# A nanobody against an Actinomycetes ester cyclase

The starting design was a 120-residue nanobody (VHH) that the model could not place with confidence on its target, an ester cyclase from Actinomycetes. Nothing was tested at the bench, so all structures and effects on binding are computed predictions.

Target sequence: MKDLVVQMISLLSDLVCTIDVGPLVDGDHVVVRWVATGHYGGGMPGAGAPVGREMTFHGTGILRIANDRVIEYWLNADTLDLMTQLPVGAG

Starting design: QVQLQESGGGLVQAGGSLRLSCAASGSSISDYPVGWYRQAPGKEREFVAGIDPFGSTLYADSVKGRFTISRDNDTVYLQMNSLKPEDTAVYYCAALLPSEDDPETMYMYWGQGTQVTVSS

Backbone model:
């Protein structure tokens, strides 16, 4: 199964990601609530949004860290934020 | 080939109700976000409601409290209550799915649309 969150992030150029909540740390686990803002680069056929549209979406990540590296992660994102922003103006 | 098919549109009097359905063939949509959009003549297509794989929903302000999106397996529904003449539009189902040509790329797949007409 593809990671929808990673694929949606890859659609944006000039990505700026900020942390709204956290980092919350317990042992080797880190939890963050983040906001990503970028500009649509035109990489989703059928979407209809113009290249360059600014897009913003939120998500939450749980990261497990070992030896200064992320060794596991669980990502959830508000994918509906993008759905309201991508398919407009078609026609 | 992935295809989305809307059904349930028609003519209804103001204040009435309709239930739209969206079914997929060629691929499952149960693990992906799905939305309903509408387009009135001479206007841009606009977002109406969406549902993600985990059951989270989002509604346009103009339909909140009147429309309910839901899903059951690979069928997504839009229950439209308290319909108004300004809800008249072609309603489209759309899903974000992996591209058939390049599974590393997401594609927005669209249905053909179903006409909803609300008379006063």
């Amino acid at each position: 199964m593809k990671d929808l969150v990673v694929q949606m992030i890859s659609l944006l150029s000039d990505l700026v990601c900020t942390i709204d909540v956290g980092p919350l740390v317990d042992g080797d686990h880190v939890v963050v609530r983040w906001v990503a803002t970028g500009h649509y680069g035109g990489g989703m056929p059928g979407a209809g949004a113009p290249v360059g549209r600014e897009m913003t979406f939120h998500g939450t990540g749980i990261l497990r860290i070992a030896n200064d590296r992320v060794i596991e992660y669980w990502l959830n994102a508000d994918t509906l934020d993008l759905m309201t922003q991508l398919p407009v103006g078609a026609g | 080939q992935v295809q989305l098919q809307e059904s349930g549109g028609g003519l209804v009097q103001a204040g009435g109700s309709l239930r739209l359905s969206c079914a997929a063939s060629g691929s499952s949509i149960s693990d992906y976000p799905v939305g309903w959009y509408r387009q009135a003549p001479g206007k841009e297509r606009e977002f109406v409601a969406g549902i993600d794989p985990f059951g989270s929903t989002l509604y346009a302000d103009s339909v909140k409290g009147r429309f309910t999106i839901s899903r059951d397996n690979d069928t997504v529904y839009l229950q439209m209550n308290s319909l108004k003449p300004e809800d008249t539009a072609v309603y489209y189902c759309a899903a974000l799915l992996p591209s058939e040509d390049d599974p590393e790329t997401m594609y927005m797949y669209w249905g053909q649309g179903t006409q909803v007409t609300v008379s006063s």

Residues are numbered sequentially along each chain, without an antibody numbering scheme. All changes were to the binder, and each candidate was compared with the baseline, the best design up to that point.

## The CDR loops and the target's helices

The model said V34->I/D52->E/P103->E greatly strengthened the interface. The binder now had a defined pose, in which E52 of CDR2 lay against target L80 and hydrogen-bonded to the backbone of target T79 and L80. In CDR1, I34 only grazed target M83, as E103 in CDR3 did target D3. The changes came together, so this comparison could not divide the credit. All three entered the baseline.

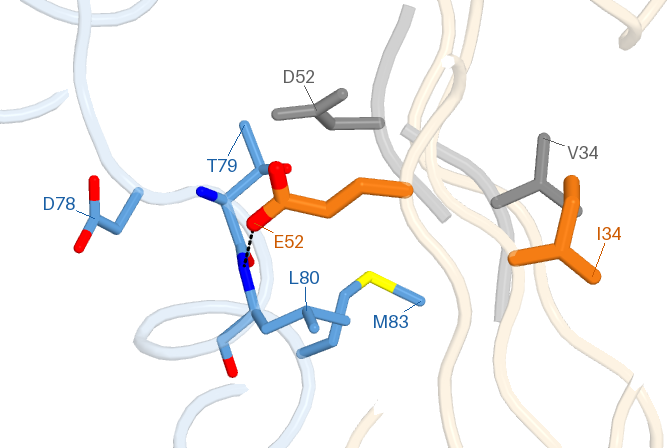
D52->E and V34->I near target D78, T79, L80 and M83, with old side chains in gray, new ones in orange and target residues in blue. Each close-up shows one of several predicted models, with close polar atoms joined by dashes; only those that persist from model to model count as bonds in the text.

Checked in silico, M106->H looked like a wash. Like methionine, histidine at this CDR3 position rested on target L4 and hydrogen-bonded through its backbone to target Q7, and it also reached target D3. Binder T105 picked up target P45, while framework Y37 lost target M83 and framework R45 lost its bond to the backbone of target P87. Gains and losses may have cancelled, and M106 stayed.

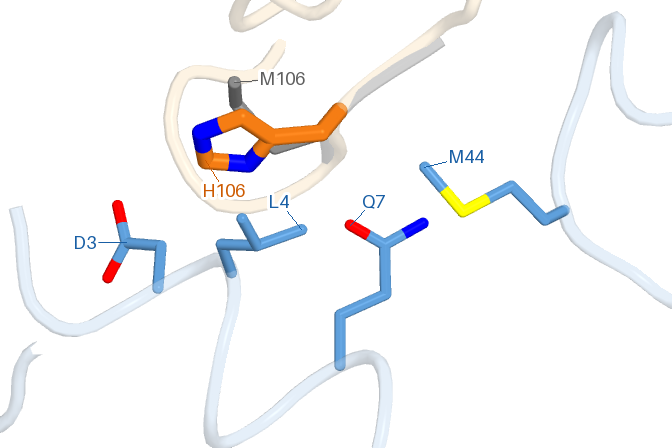
M106->H with target D3, L4, Q7 and M44.

Put simply, E52->D was predicted to make the binder stick less tightly. Aspartate still met target L80 but made no hydrogen bonds to the T79 and L80 backbone, probably because it is one methylene shorter. Binder L58 gained target T84, but binder Y37, R45 and L96 lost contacts with target V88, P87 and L4, respectively. This reversal isolated glutamate as a contributor to the earlier gain, and E52 was kept.

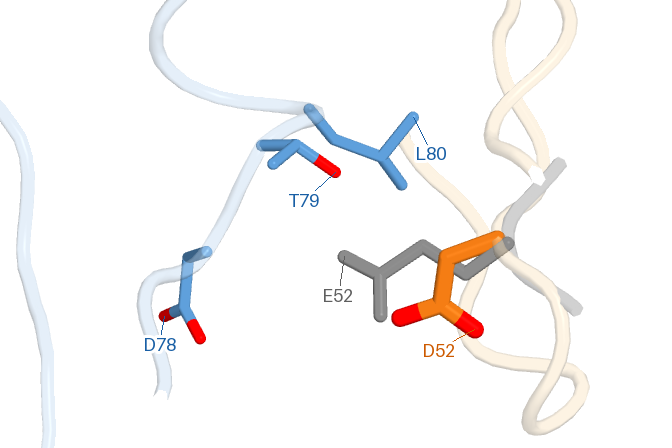
E52->D beside target D78, T79 and L80.

Against the baseline, Y107->K was computed to be far worse. The CDR3 tyrosine had rested on target P45, a typical pairing of an aromatic ring with proline. With lysine, the model found no reliable placement for the binder, leaving no new contacts to interpret. The change was dropped.

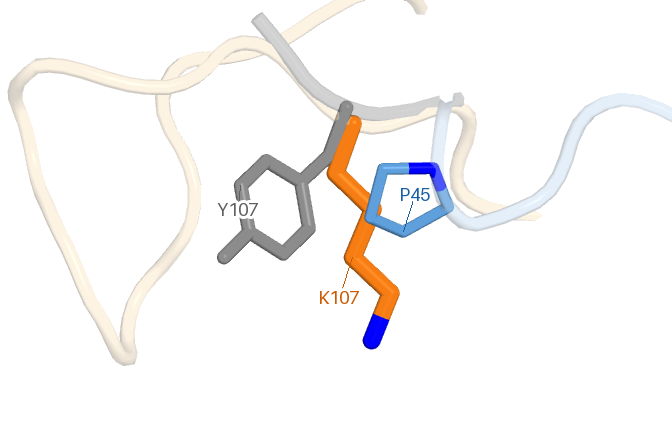
Y107->K with target P45.

According to the model, I51->L weakened the interface. Either side chain at this CDR2 position only brushed target L80, so direct contact did not explain the result. Binder R45 lost its hydrogen bond to the backbone of target P87, which may reflect a small shift in how the binder sat. I51 remained.

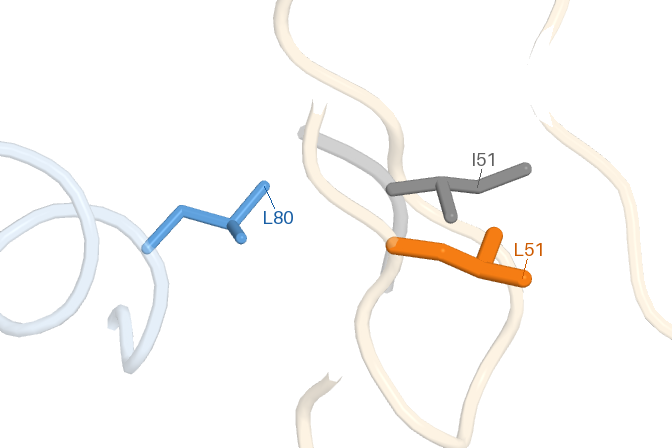
I51->L next to target L80.

In silico, Y32->F/P33->S/L58->P looked like a downgrade. In CDR1, neither residue at position 32 held a steady contact, while serine at 33 traded proline's packing against target T79 and M83 for a hydrogen bond to T79. Position 58 in CDR2 stayed against target L80, and binder L96 gained target M44. Losing the nonpolar surface of binder P33 was a plausible cost, but no change was tested alone, and none was kept.

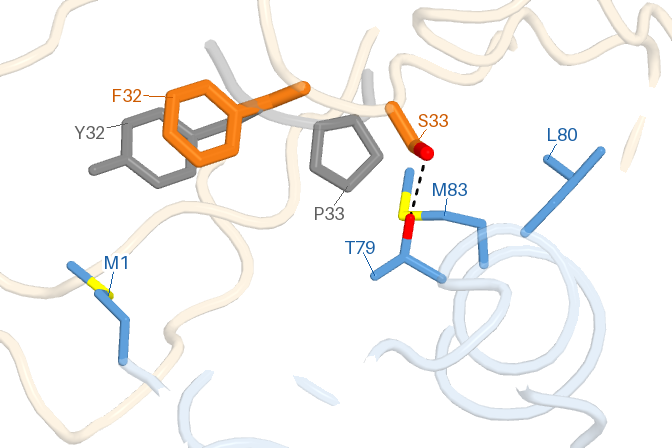
P33->S and Y32->F with target M1, T79, L80 and M83.

## CDR3, target L4 and the target's P45 loop

In short, L96->D was predicted to make the binder hold far less tightly. This CDR3 leucine had leaned on target L4, and with aspartate the binder had no dependable pose. A carboxylate is costly to strip of water, which probably made it a poor match for these nonpolar surroundings. The baseline stood.

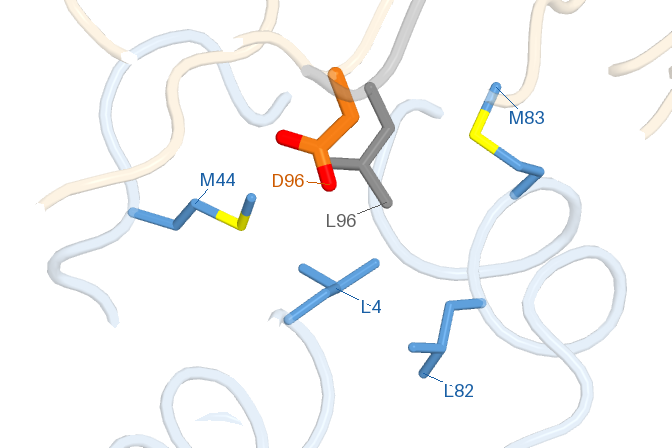
L96->D among target L4, M44, L82 and M83.

Compared with the same baseline, L96->R came out far worse in the prediction. Again the binder could not be placed with any certainty. A short acid and a long base had now both failed to replace leucine against target L4, suggesting that the site needed a hydrophobic side chain. L96 was retained.

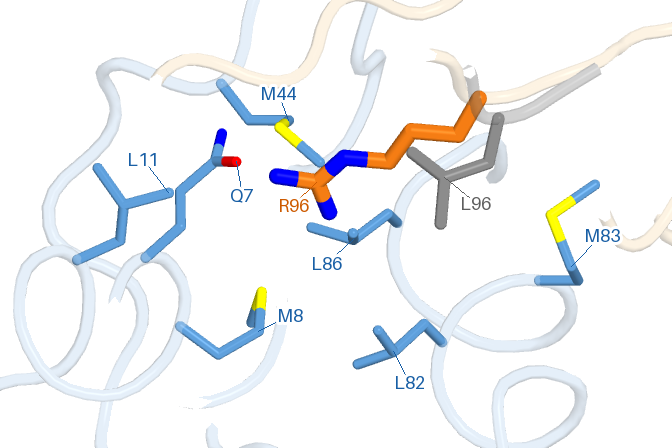
L96->R laid onto the earlier design's pose, with target Q7, M8, L11, M44, L82, M83 and L86.

The model indicated that Y107->R strengthened the interface. Arginine lay on target P45 as tyrosine had, and framework F47 gained contact with target M83. Positive charge alone was an unlikely cause, given how badly lysine had fared. Arginine's flat guanidinium group may have offered the proline a face, as a ring does and lysine cannot, though the contacts left its edge over tyrosine largely unexplained. R107 joined the baseline.

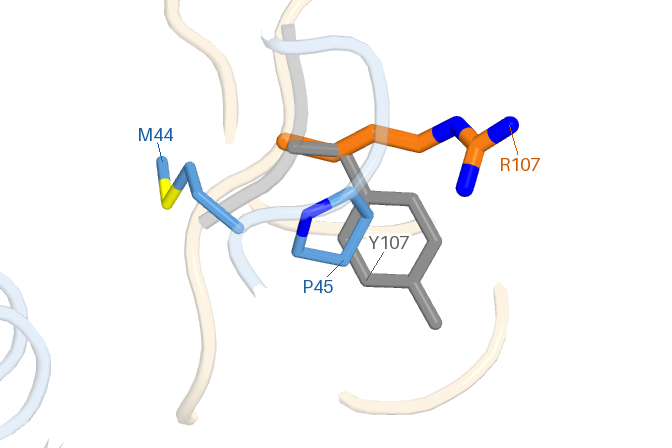
Y107->R beside target M44 and P45.

When checked by computation, M106->L looked like a step down. Leucine touched target L4, Q7, M8 and M44, and binder E52 made hydrogen bonds to target T79 and L80 that the current baseline lacked. However, the backbone bond from position 106 to target Q7 disappeared, as did the contact between binder L96 and target L4. The tolerated histidine had preserved these, so they may have mattered more than broader packing. M106 stayed.

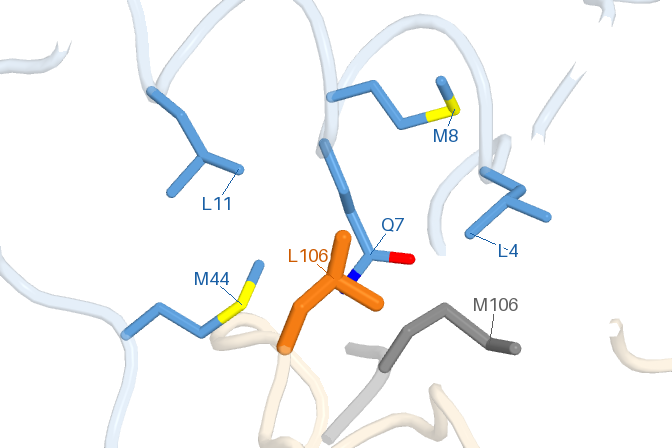
M106->L with target L4, Q7, M8, L11 and M44.

Put plainly, M108->F was expected to make the binder stick more tightly. Methionine had contacted target G46, M83 and P87 and formed a backbone-to-backbone hydrogen bond with target P45. Phenylalanine kept all of this and added target M44, A47 and L86, suggesting that the rigid ring filled a hydrophobic pocket more completely. Binder E52 also regained its hydrogen bonds to the backbone of target T79 and L80 and bonded to the T79 side chain. This candidate became the baseline.

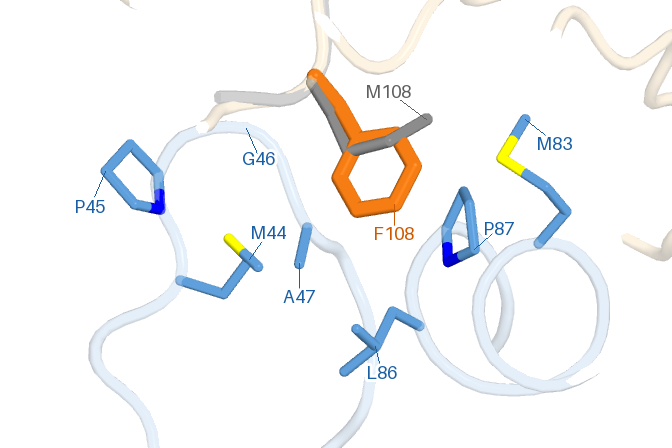
M108->F among target M44, P45, G46, A47, M83, L86 and P87.

## CDR2 and target L80

Set against the baseline, G50->Q/T57->W/R107->Y was predicted to be far worse. Glutamine pressed on target L80 and M83 where glycine had hardly reached L80, tryptophan found no steady partner, and tyrosine still covered target P45. Binder L96 gained target L82 and M83, but binder F47 lost M83, and binder E52 lost its bonds to the target backbone. Added bulk may have displaced CDR2, although the candidate also undid the favorable R107, so no single change could be blamed. None was carried forward.

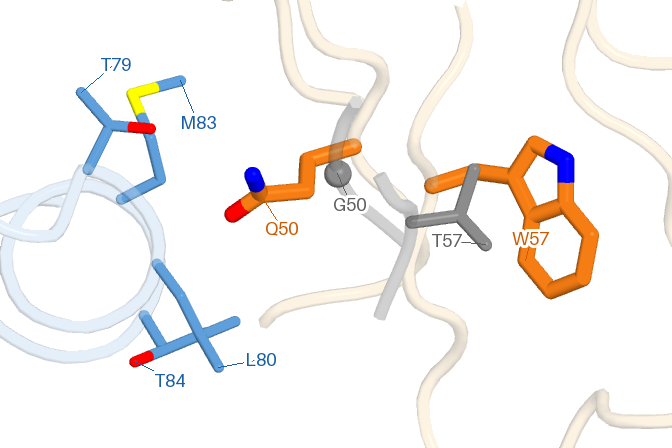
G50->Q and T57->W near target T79, L80, M83 and T84.

The model said I51->D left the interface about as strong as before. Aspartate, like isoleucine, made only glancing contact with target L80. Binder E52 lost its bonds to the backbone of target T79 and L80 at no evident cost, so those bonds were probably not the whole of its advantage. The contacts did not explain why position 51 tolerated aspartate but not leucine. The baseline kept I51.

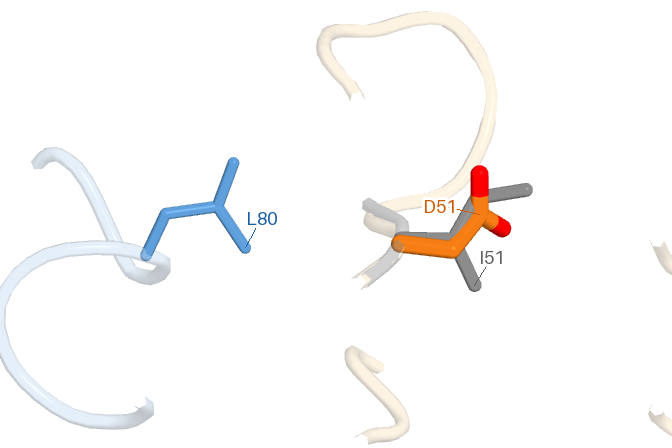
I51->D next to target L80.

Examined in silico, T57->D looked like an even trade. Old and new side chains alike skimmed target L80, and binder E52 lost its bond to the backbone of target T79. Position 57 probably lay near enough to the rim for a charge to remain in water. T57 stayed.

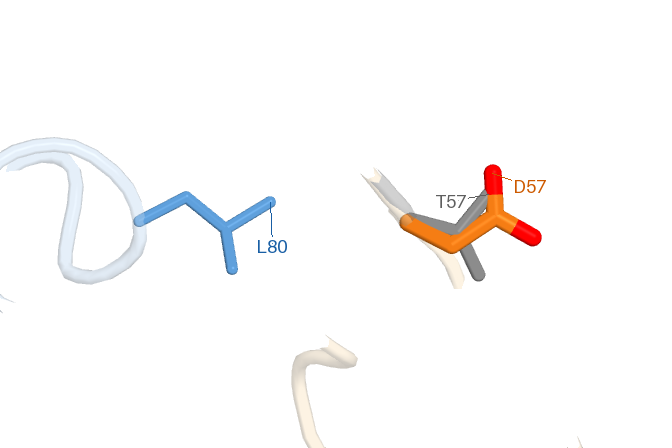
T57->D with target L80.

## Along the target helix from T79 to L86

Simply put, F108->Y was predicted to make the binder stick far less tightly. Tyrosine kept most of phenylalanine's contacts and added a hydrogen bond to the backbone of target L82. It lost target M83, however, and binder E52 let go of the target backbone. The side chains differ by just a hydroxyl, which suggested a pocket too snug or too nonpolar to take that group, even with a bonding partner available. F108 was kept.

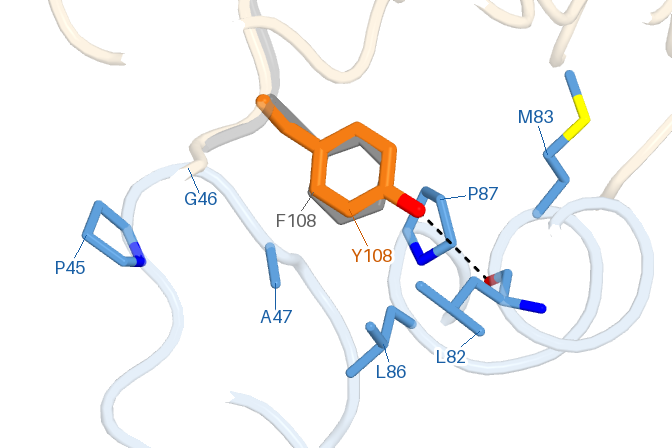
F108->Y among target P45, G46, A47, L82, M83, L86 and P87.

Relative to the baseline, G35->Y was modelled as far worse. Tyrosine in CDR1 settled on target M83, which glycine had scarcely reached, but binder P33 lost target T79 and M83, and binder E52 lost the T79 backbone. New contacts joined binder F47 to target L80 and binder L58 to target T79, and binder E44 formed a salt bridge with target R53. So wide a rearrangement suggested that the ring had wedged the binder into a poorer position. G35 remained.

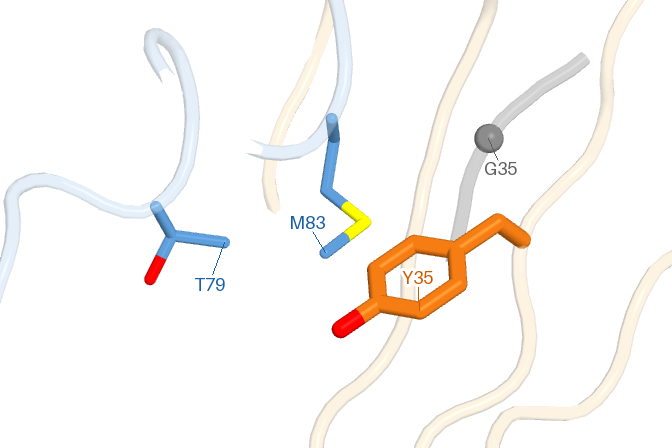
G35->Y beside target T79 and M83.

By the model's account, T57->S left the strength of the interface essentially unchanged. Serine was as marginal to target L80 as threonine had been, so the missing methyl group probably mattered little. Binder E52 lost its hydrogen bonds to target T79 without a clear penalty. The baseline kept T57.

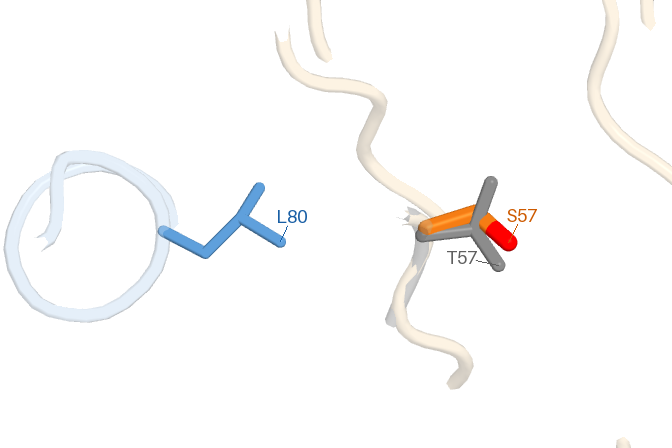
T57->S next to target L80.

## The whole interface

The best design was the M108->F candidate, which carried V34->I/D52->E/P103->E/Y107->R/M108->F. It was predicted to bind far better than the starting design, and its interface was modelled with confidence.

Final design: QVQLQESGGGLVQAGGSLRLSCAASGSSISDYPIGWYRQAPGKEREFVAGIEPFGSTLYADSVKGRFTISRDNDTVYLQMNSLKPEDTAVYYCAALLPSEDDEETMRFYWGQGTQVTVSS

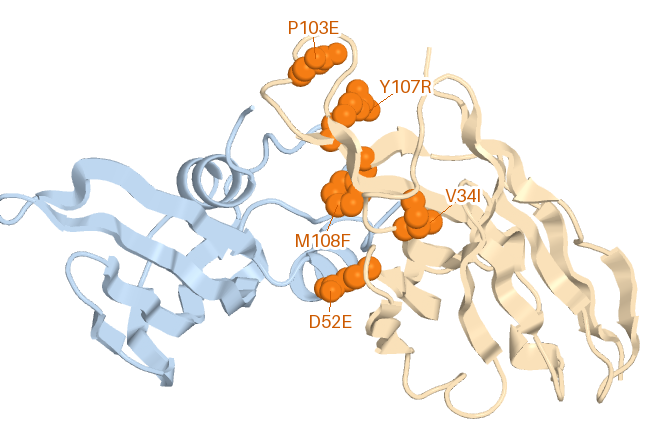
The final complex, with the target in pale blue, the binder in pale orange and side chains that differ from the start as orange spheres.

The predictions favored a largely hydrophobic interface anchored by CDR3. Binder position 108 did best with a nonpolar aromatic ring between the target's P45 loop and its M83, L86 and P87. Position 107 favored arginine against target P45. Binder L96 and M106 covered target L4, and histidine was an acceptable alternative at 106, where it kept the backbone bond to target Q7.

Along the target's T79 to T84 stretch, the preferred arrangement had glutamate at binder position 52, supported by nonpolar P33, F47 and L58. Framework residues Y37, E44, R45 and W110 held the target's P87 to A90 loop through packing and hydrogen bonds to its backbone, although none of them was varied.

The predictions disfavored charge at binder position 96, lysine at 107, a ring hydroxyl at 108, a bulky ring at 35, the shorter acid at 52, and leucine at 51 or 106. Small polar replacements at 57 made little difference. Added contacts were no guarantee of better predicted binding, and the changes that helped at 107 and 108 preserved the packing already in place.